A glycine sits at the very end of a helix in an AsnC family transcriptional regulator from Exiguobacterium. With no side chain, it leaves its backbone open to a partner, just ahead of a loop carrying a histidine and a proline. This protein is our target, and the binder is a 115-residue nanobody.

Target sequence: MDQIDQQIVRILQDDARIPWSELGRQIGLSAPAVIERVRKMEDAGIIEGFRAVINPEALAQGLLAIVMFEETRCAGLIEFCKGHPEVVECHRLTGSYNFMVKLQTASVATLERFLDDASVYGKPSTWIRLSTPVPFTGYTI

Starting nanobody: EVQLVESGGGLVQTGDSLRLSCAASGSSVSPLMMAWFRQAPGKQRELVARVYGSGYAEYADFAKVRFTISRDTAKQTVYLQMSSLRPEDTAVYYCAVFYNRRYYWGQGTQVTVSS

Here is the predicted structure of the unmutated complex.
């Protein structure tokens, strides 16, 4: 990834809807040149995609919980998480807590149902997110 | 690979009841959330109801009073009991299973409610 590609990625992390002509104007390239570089970065797997960032409260899913599991039935827990639409991330970890699950759900009641269902696959420990002082907005380039 | 086969659709009259069934084969669906969706002519596919592995169910507002979703884990089957049917319930009803961030669909069963 050269310096021009790095500039493109910095701009796209801030505004993925920027018109290609405007992006080109900011970095001294034509729109076709920008398009080609973005396509090459997508082909190379440097840019993995573009997605809308959704406010979970608009989906009536305003409660975020971090659920750590220990003593896990690993394959079963993975399949359970893949089959549960409120699981937004599931990470396998080193150490005694083998998995961390981010659950985006509607309420303490739906959180409790998740925990009851998931307890077949491991021993959960739960933290409810109070706030996110530093959200993910991209990588420093 | 999971295969879903819906049955139980048909032509009924306003006020009638109908029970839809969806059999899953190929893989176990017991931990997976399953759902019924419907698509009326000229409209987008919409959620009717969903049921989690535990049997906990959630409903769209239009379905809360008149429809009941349930599952039989031993038979790998999900049901939609529909009562007090109205002409606006006319649609193709689709069974779905949620896996790995997306829905997988059956072929659908037609429900037609005449006045």
């Amino acid at each position: 990834m050269d310096q021009i590609d790095q500039q493109i990625v910095r701009i796209l992390q801030d505004d993925a809807r920027i018109p290609w002509s405007e992006l080109g104007r900011q970095i001294g390239l034509s729109a076709p040149a920008v398009i080609e570089r973005v396509r090459k970065m997508e082909d190379a797997g440097i840019i993995e995609g573009f997605r809308a960032v959704i406010n979970p409260e608009a989906l009536a899913q305003g409660l975020l919980a971090i659920v750590m599991f220990e003593e896990t039935r690993c394959a079963g827990l993975i399949e359970f998480c893949k089959g549960h639409p409120e699981v937004v991330e599931c990470h396998r970890l080193t150490g005694s807590y083998n998995f961390m699950v981010k659950l985006q759900t509607a309420s303490v009641a739906t959180l409790e149902r998740f925990l009851d269902d998931a307890s077949v696959y491991g021993k959960p420990s739960t933290w409810i997110r109070l706030s996110t002082p530093v959200p993910f907005t991209g990588y420093t380039i | 690979e999971v295969q879903l086969v819906e049955s139980g659709g048909g032509l009924v009259q306003t006020g009638d009841s109908l029970r839809l069934s969806c059999a899953a084969s190929g893989s176990s669906v017991s931990p997976l959330m399953m759902a019924w969706f419907r698509q009326a002519p000229g409209k987008q596919r919409e959620l009717v109801a969903r049921v989690y592995g535990s049997g906990y169910a959630e409903y769209a507002d239009f379905a809360k009073v008149r429809f009941t979703i349930s599952r039989d884990t031993a038979k790998q089957t999900v049901y939609l009991q529909m009562s007090s049917l109205r002409p606006e319930d006319t649609a193709v009803y689709y069974c779905a299973v949620f896996y790995n961030r997306r829905y997988y669909w059956g072929q659908g069963t037609q429900v037609t409610v005449s006045s």

All structures and outcomes here come from computation, and no affinity has been measured. Residues are numbered sequentially along each chain, without an antibody numbering scheme.

In the starting model, the nanobody's CDR1 loop meets that glycine, the target's Gly83, through Leu32 and a backbone hydrogen bond from Met33. CDR2 reaches the target's His84, Pro85, Arg113 and Asp117, while CDR3 runs from Glu79 to Val88. Every edit is in the nanobody, and each mutant is compared with the baseline, the best design so far.

Problem: What binding outcome is expected from phenylalanine 98 to proline with tyrosine 99 to arginine?

Solution: Likely much impaired. In the baseline, Phe98 lies against the target's Gly83, His84 and Pro85, while Tyr99 rests on Glu79 and Lys82 and hydrogen-bonds to Glu79. The mutant cannot be docked reliably. It loses both CDR3 rings, and proline may also distort the loop.

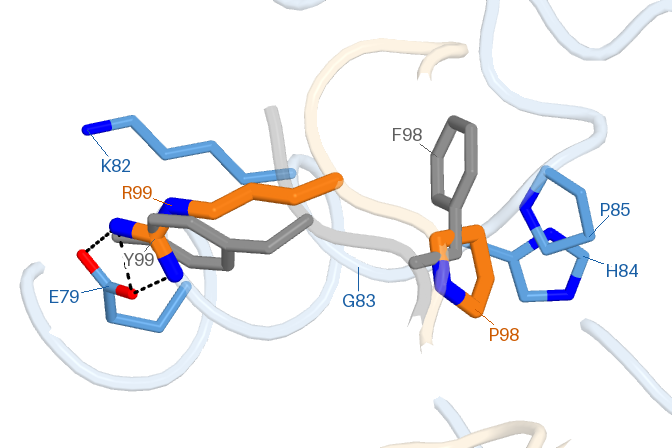
Phenylalanine 98 to proline and tyrosine 99 to arginine near the target's Glu79 and Lys82 to Pro85, with old side chains gray, new ones orange and target residues blue. The close-ups each come from a single predicted structure, whose polar contacts are dashed; only those that persist from model to model count as bonds in the text.

Problem: Is tyrosine 99 to leucine with arginine 101 to glutamate predicted to be deleterious?

Solution: Yes, severely. The nanobody's Arg101 hydrogen-bonds to the backbone of the target's Val88. A glutamate side chain cannot donate such a bond, and it brings negative charge toward an acidic stretch. Leucine also gives up Tyr99's ring and hydroxyl, and no trustworthy complex emerges.

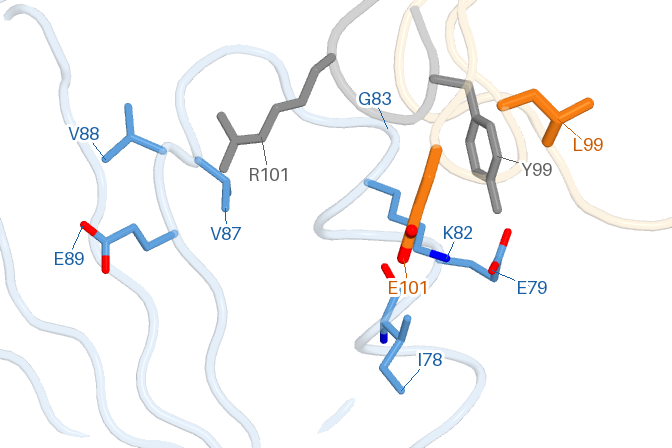
Tyrosine 99 to leucine and arginine 101 to glutamate, laid onto the baseline pose near the target's Glu79, Lys82 and Val88.

Problem: Is predicted binding lower or higher after tyrosine 99 to isoleucine with arginine 101 to glutamate?

Solution: Far lower. Placement is again uncertain, so a differently branched side chain facing the target's Glu79 and Lys82 offers no rescue. Both mutants share Glu101, which leaves the role of position 99 unresolved.

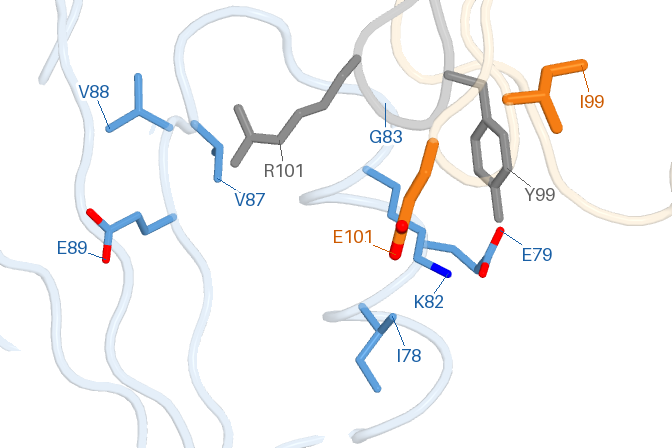
Tyrosine 99 to isoleucine and arginine 101 to glutamate, overlaid on the baseline pose beside the target's Glu79, Lys82 and Val88.

Problem: Might tyrosine 99 to phenylalanine with arginine 101 to tryptophan be expected to bind more poorly?

Solution: Yes, much poorer binding is expected. Phenylalanine keeps the ring but lacks the hydroxyl for the target's Glu79, and rigid tryptophan may be unable to reach Val88 as arginine does. With no dependable structure, we learn only that a ring at 99 is insufficient in this pairing.

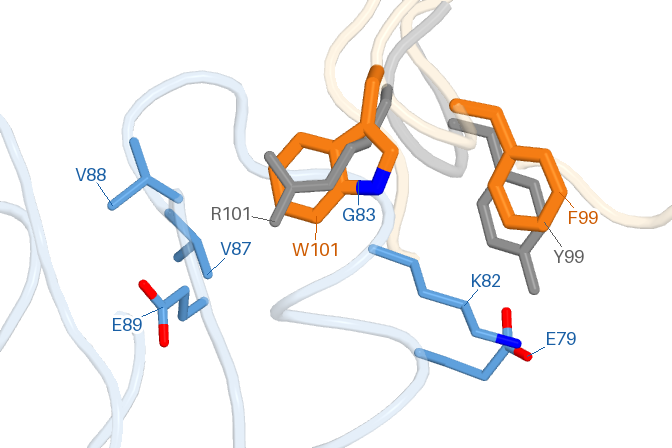
Tyrosine 99 to phenylalanine and arginine 101 to tryptophan near the target's Glu79, Lys82 and Val88.

Problem: Would tyrosine 56 to asparagine with tyrosine 99 to lysine be a predicted step backward?

Solution: Yes, a large one. Tyr56 in CDR2 leans on the target's Arg113 and hydrogen-bonds to it, so this mutant removes rings from separate parts of the interface. Lysine could in principle pair with the target's Glu79, but the model finds no convincing fit.

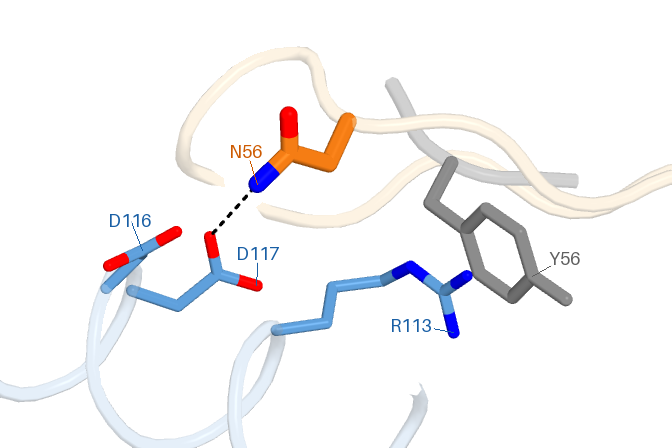
Tyrosine 56 to asparagine beside the target's Arg113, Asp116 and Asp117.

Problem: Is proline 31 to alanine with serine 54 to arginine likely to improve, impair or maintain binding?

Solution: Likely improves. Pro31 only grazes the target's Phe80 and Tyr121, whereas Ala31 settles against Phe80. Arg54 replaces serine's hydrogen bond to the target's Asp117 with a salt bridge, a natural match for an acidic side chain. Either edit could be responsible, and both enter the baseline.

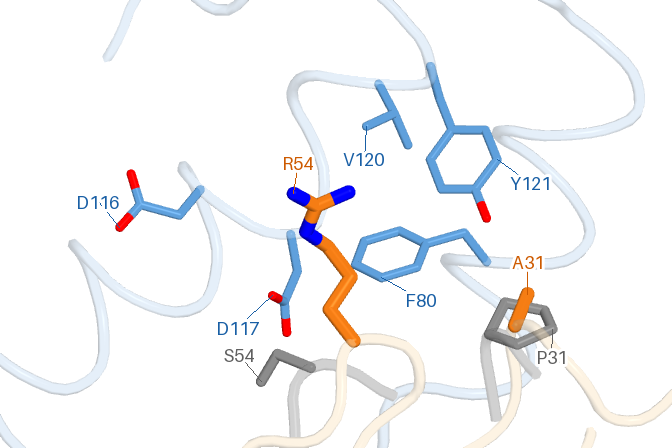
Proline 31 to alanine and serine 54 to arginine near the target's Phe80, Asp117 and Tyr121.

Problem: What should we expect from tyrosine 52 to isoleucine with tyrosine 56 to tryptophan?

Solution: Binding is likely much impaired. The new residues still touch the target's His84 and Arg113, respectively, and Leu32 gains contact with Phe80. But Met33 and Phe98 lose their hold on the target's Gly83, and Arg101 loses its bond to Val88. Reshaping CDR2 appears to unseat the other loops.

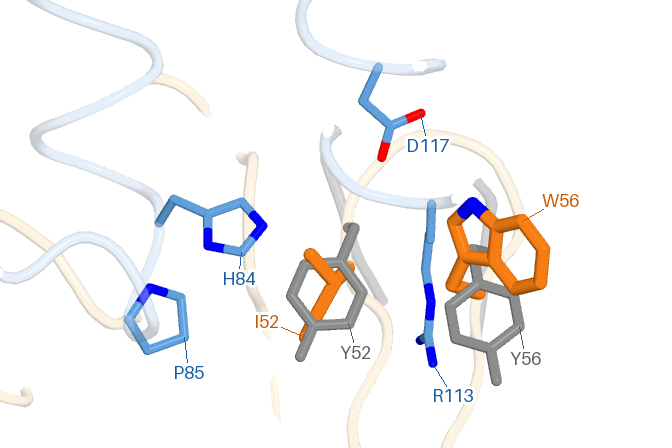
Tyrosine 52 to isoleucine and tyrosine 56 to tryptophan beside the target's His84, Pro85 and Arg113.

Problem: Is leucine 32 to tyrosine with tyrosine 56 to aspartate expected to harm binding?

Solution: No, it looks neutral. Tyr32 keeps leucine's contact with the target's Gly83 and adds a hydrogen bond to Glu79. Asp56 stays against the target's Arg113, joined by Tyr52, and Arg54 bonds to the backbone of Asp116. The extra contacts bring no clear gain, so the baseline stands.

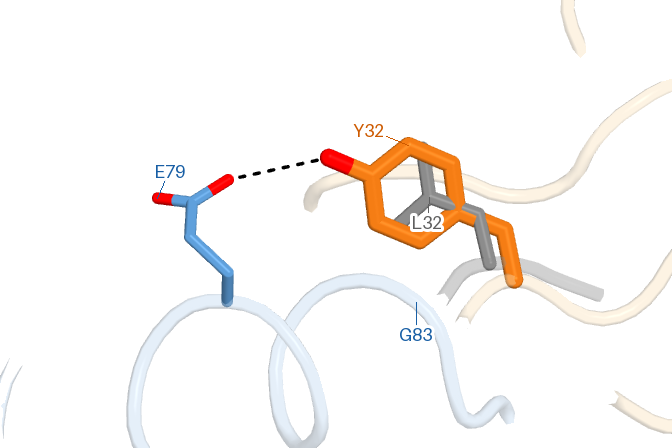
Leucine 32 to tyrosine near the target's Glu79 and Gly83.

Problem: Is modelled binding lower or higher after tyrosine 52 to phenylalanine?

Solution: Higher. The ring remains against the target's His84, minus its hydroxyl. The nanobody's Arg50 now forms a salt bridge with Glu86, while Arg54 loses its bridge to Asp117 and gains contact with Val120. Dropping the hydroxyl may let CDR2 sit more comfortably. Phe52 is carried forward.

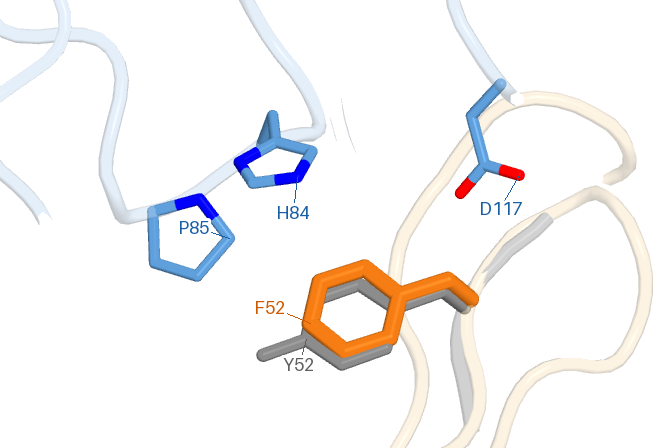
Tyrosine 52 to phenylalanine beside the target's His84, Pro85 and Asp117.

Problem: Might phenylalanine 52 to leucine be expected to bind more poorly?

Solution: Yes, far more poorly. Leucine touches the target's Pro85 instead of His84. The bond from Met33 to Gly83 and the bridge from Arg50 to Glu86 disappear, although Leu32 finds new contacts and Arg54 regains its bridge to Asp117. This single edit suggests that His84 needs a flat ring, beyond mere hydrophobicity.

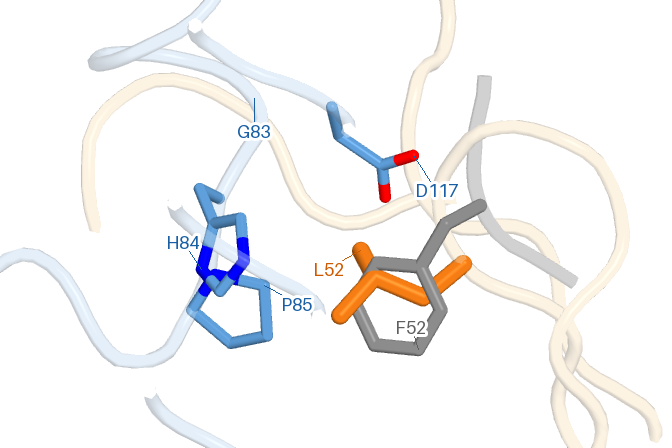
Phenylalanine 52 to leucine near the target's Gly83, His84 and Pro85.

Problem: Would phenylalanine 52 to leucine with tyrosine 99 to isoleucine set predicted binding back?

Solution: Yes, sharply. The rings facing the target's His84 and its Glu79 and Lys82 are both gone, and the complex cannot be modelled with confidence. Leu52 is already costly alone, so isoleucine's share is unclear.

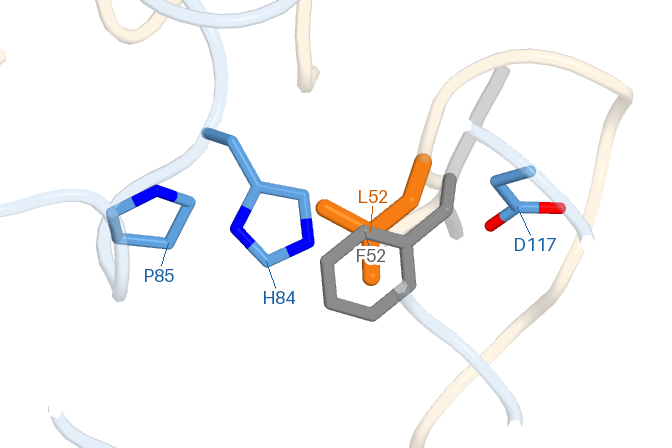
Phenylalanine 52 to leucine beside the target's His84, Pro85 and Asp117.

Problem: Should alanine 31 to leucine with glutamate 58 to leucine improve, impair or maintain predicted binding?

Solution: Likely impairs, and heavily. In this baseline, Ala31 just brushes the target's Phe80 and Tyr121, and Glu58 skims Thr110 and Arg113. Leu31 reaches Tyr121, but Leu58 makes no lasting contact. Leu32 leaves the target's Gly83, and the bridge from Arg50 to Glu86 breaks. Added bulk at 31 or lost charge at 58 could be the cause.

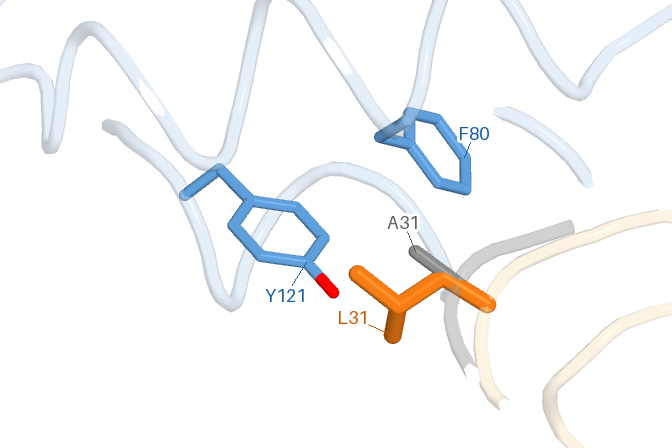
Alanine 31 to leucine near the target's Phe80 and Tyr121.

Problem: What is the expected outcome of methionine 34 to leucine?

Solution: Likely a large loss of binding. Neither side chain has a stable contact with the target, yet neighbouring Leu32 and Met33 both lose their interactions with its Gly83. Met34 probably supports CDR1 from within the nanobody, where even a conservative swap can shift the loop.

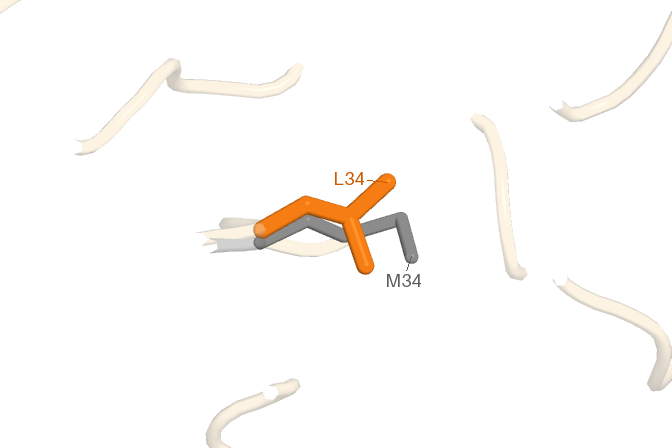
Methionine 34 to leucine, with no target residue close enough to draw.

Problem: Is arginine 54 to glutamine predicted to be deleterious?

Solution: No, it is about neutral. Glutamine keeps the contact with the target's Asp117 and gives up the one with Val120. Arginine has no salt bridge there in this baseline, which may be why its charge is dispensable. Arg54 stays.

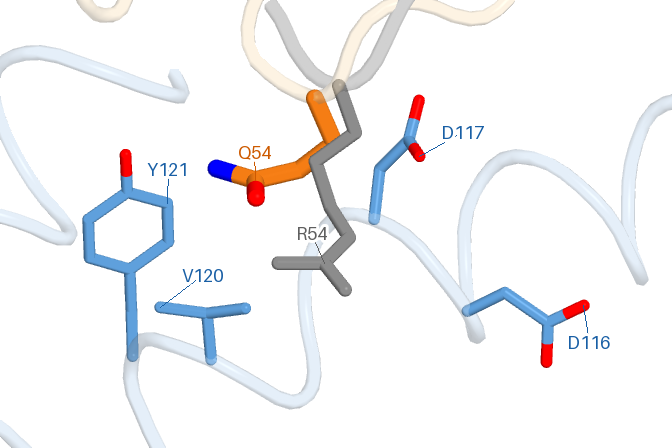
Arginine 54 to glutamine near the target's Asp117 and Val120.

Problem: Is expected binding lower or higher after arginine 50 to histidine?

Solution: Much lower. Histidine is shorter and mostly uncharged, and it loses the salt bridge to the target's Glu86 without finding another partner. Arg54 also slips off Val120. Position 50 seems to need arginine's reach, its charge, or both.

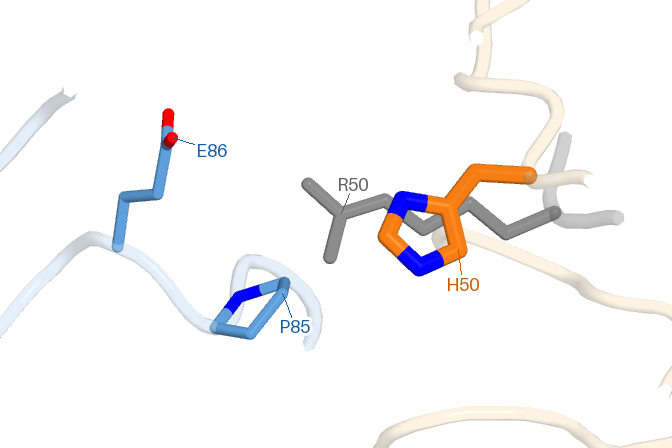
Arginine 50 to histidine beside the target's Pro85 and Glu86.

Problem: Might glycine 53 to proline with tyrosine 56 to serine be expected to weaken binding?

Solution: No, it should bind better. Gly53 has no consistent contact, whereas proline nestles against the target's Phe80 and Asp117 and may stiffen CDR2. Serine gives up Tyr56's hydrogen bond to the target's Arg113 but still touches it. Phe52 now reaches Arg113 too, and Ala31 returns to Phe80. The gain comes despite Arg54 leaving Val120 and Arg50 approaching the like-charged Arg113. Both edits join the baseline, their contributions unseparated.

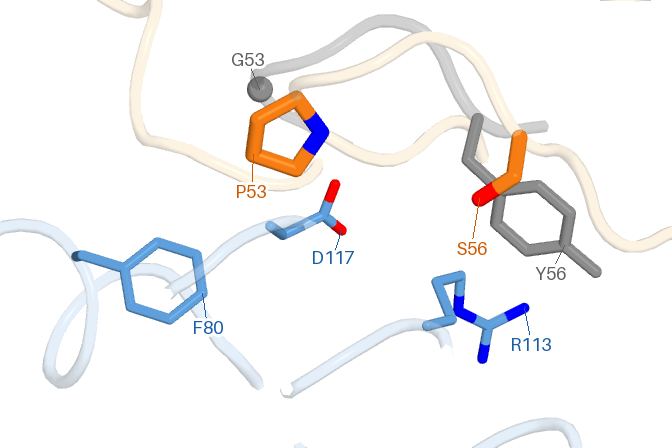
Glycine 53 to proline and tyrosine 56 to serine near the target's Phe80, Arg113 and Asp117.

Problem: Would phenylalanine 98 to tyrosine with tyrosine 99 to tryptophan be a step backward in the prediction?

Solution: No, more like standing still. Tyr98 covers the same target residues, Gly83, His84 and Pro85. Trp99 lies along Glu79 and Lys82 without the hydrogen bond, suggesting that a broad ring can suffice here. The baseline is unchanged.

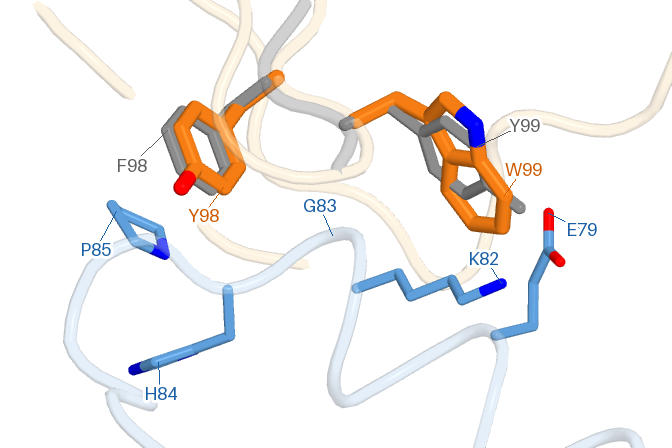
Phenylalanine 98 to tyrosine and tyrosine 99 to tryptophan beside the target's Glu79 and Lys82 to Pro85.

Problem: Is proline 53 to lysine with tyrosine 99 to lysine likely to improve, impair or maintain binding?

Solution: Likely impairs, by a wide margin. Flexible, charged chains replace the compact ring against the target's Phe80 and Asp117 and the aromatic one against Glu79 and Lys82. No reliable binding arrangement results, despite acidic partners near both lysines.

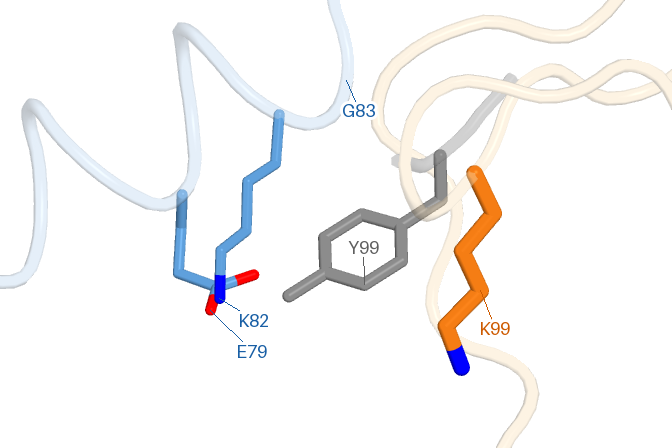
Tyrosine 99 to lysine near the target's Glu79, Lys82 and Gly83.

The best design overall carries proline 31 to alanine, tyrosine 52 to phenylalanine, glycine 53 to proline, serine 54 to arginine and tyrosine 56 to serine. It is predicted to bind far better than the start, with a confidently modelled interface.

Final nanobody: EVQLVESGGGLVQTGDSLRLSCAASGSSVSALMMAWFRQAPGKQRELVARVFPRGSAEYADFAKVRFTISRDTAKQTVYLQMSSLRPEDTAVYYCAVFYNRRYYWGQGTQVTVSS

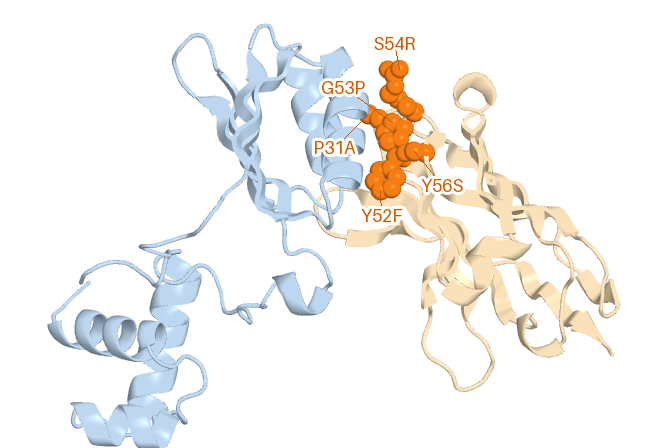
The final complex, with the target pale blue, the nanobody pale orange and side chains that differ from the start as orange spheres.

So what does this target want? The predictions favor a close fit around its Gly83, His84 and Pro85, with an aromatic ring at nanobody position 98 and phenylalanine at 52. They favor preserving the backbone bonds from Met33 to the target's Gly83 and from Asn100 to its Lys82, with Met34 behind CDR1. Tyrosine or tryptophan at 99 and arginine at 101 suit the stretch from the target's Glu79 to Val88, although those positions are only ever edited alongside another.

Elsewhere, the models favor Arg50 opposite the target's Glu86 and compact Ala31 and Pro53 against its Phe80. Position 54 accepts arginine or glutamine beside Asp117. Facing the target's Arg113, a small polar residue can serve at 56, and Glu58 forms a salt bridge in the final model.

The clearest edits to avoid are leucine at 34 or 52 and histidine at 50, each predicted to be very costly alone. Every mutant with a non-aromatic residue at 99 also fares badly. Above all, the predictions discourage new contacts that come at the price of the hold on the target's Gly83.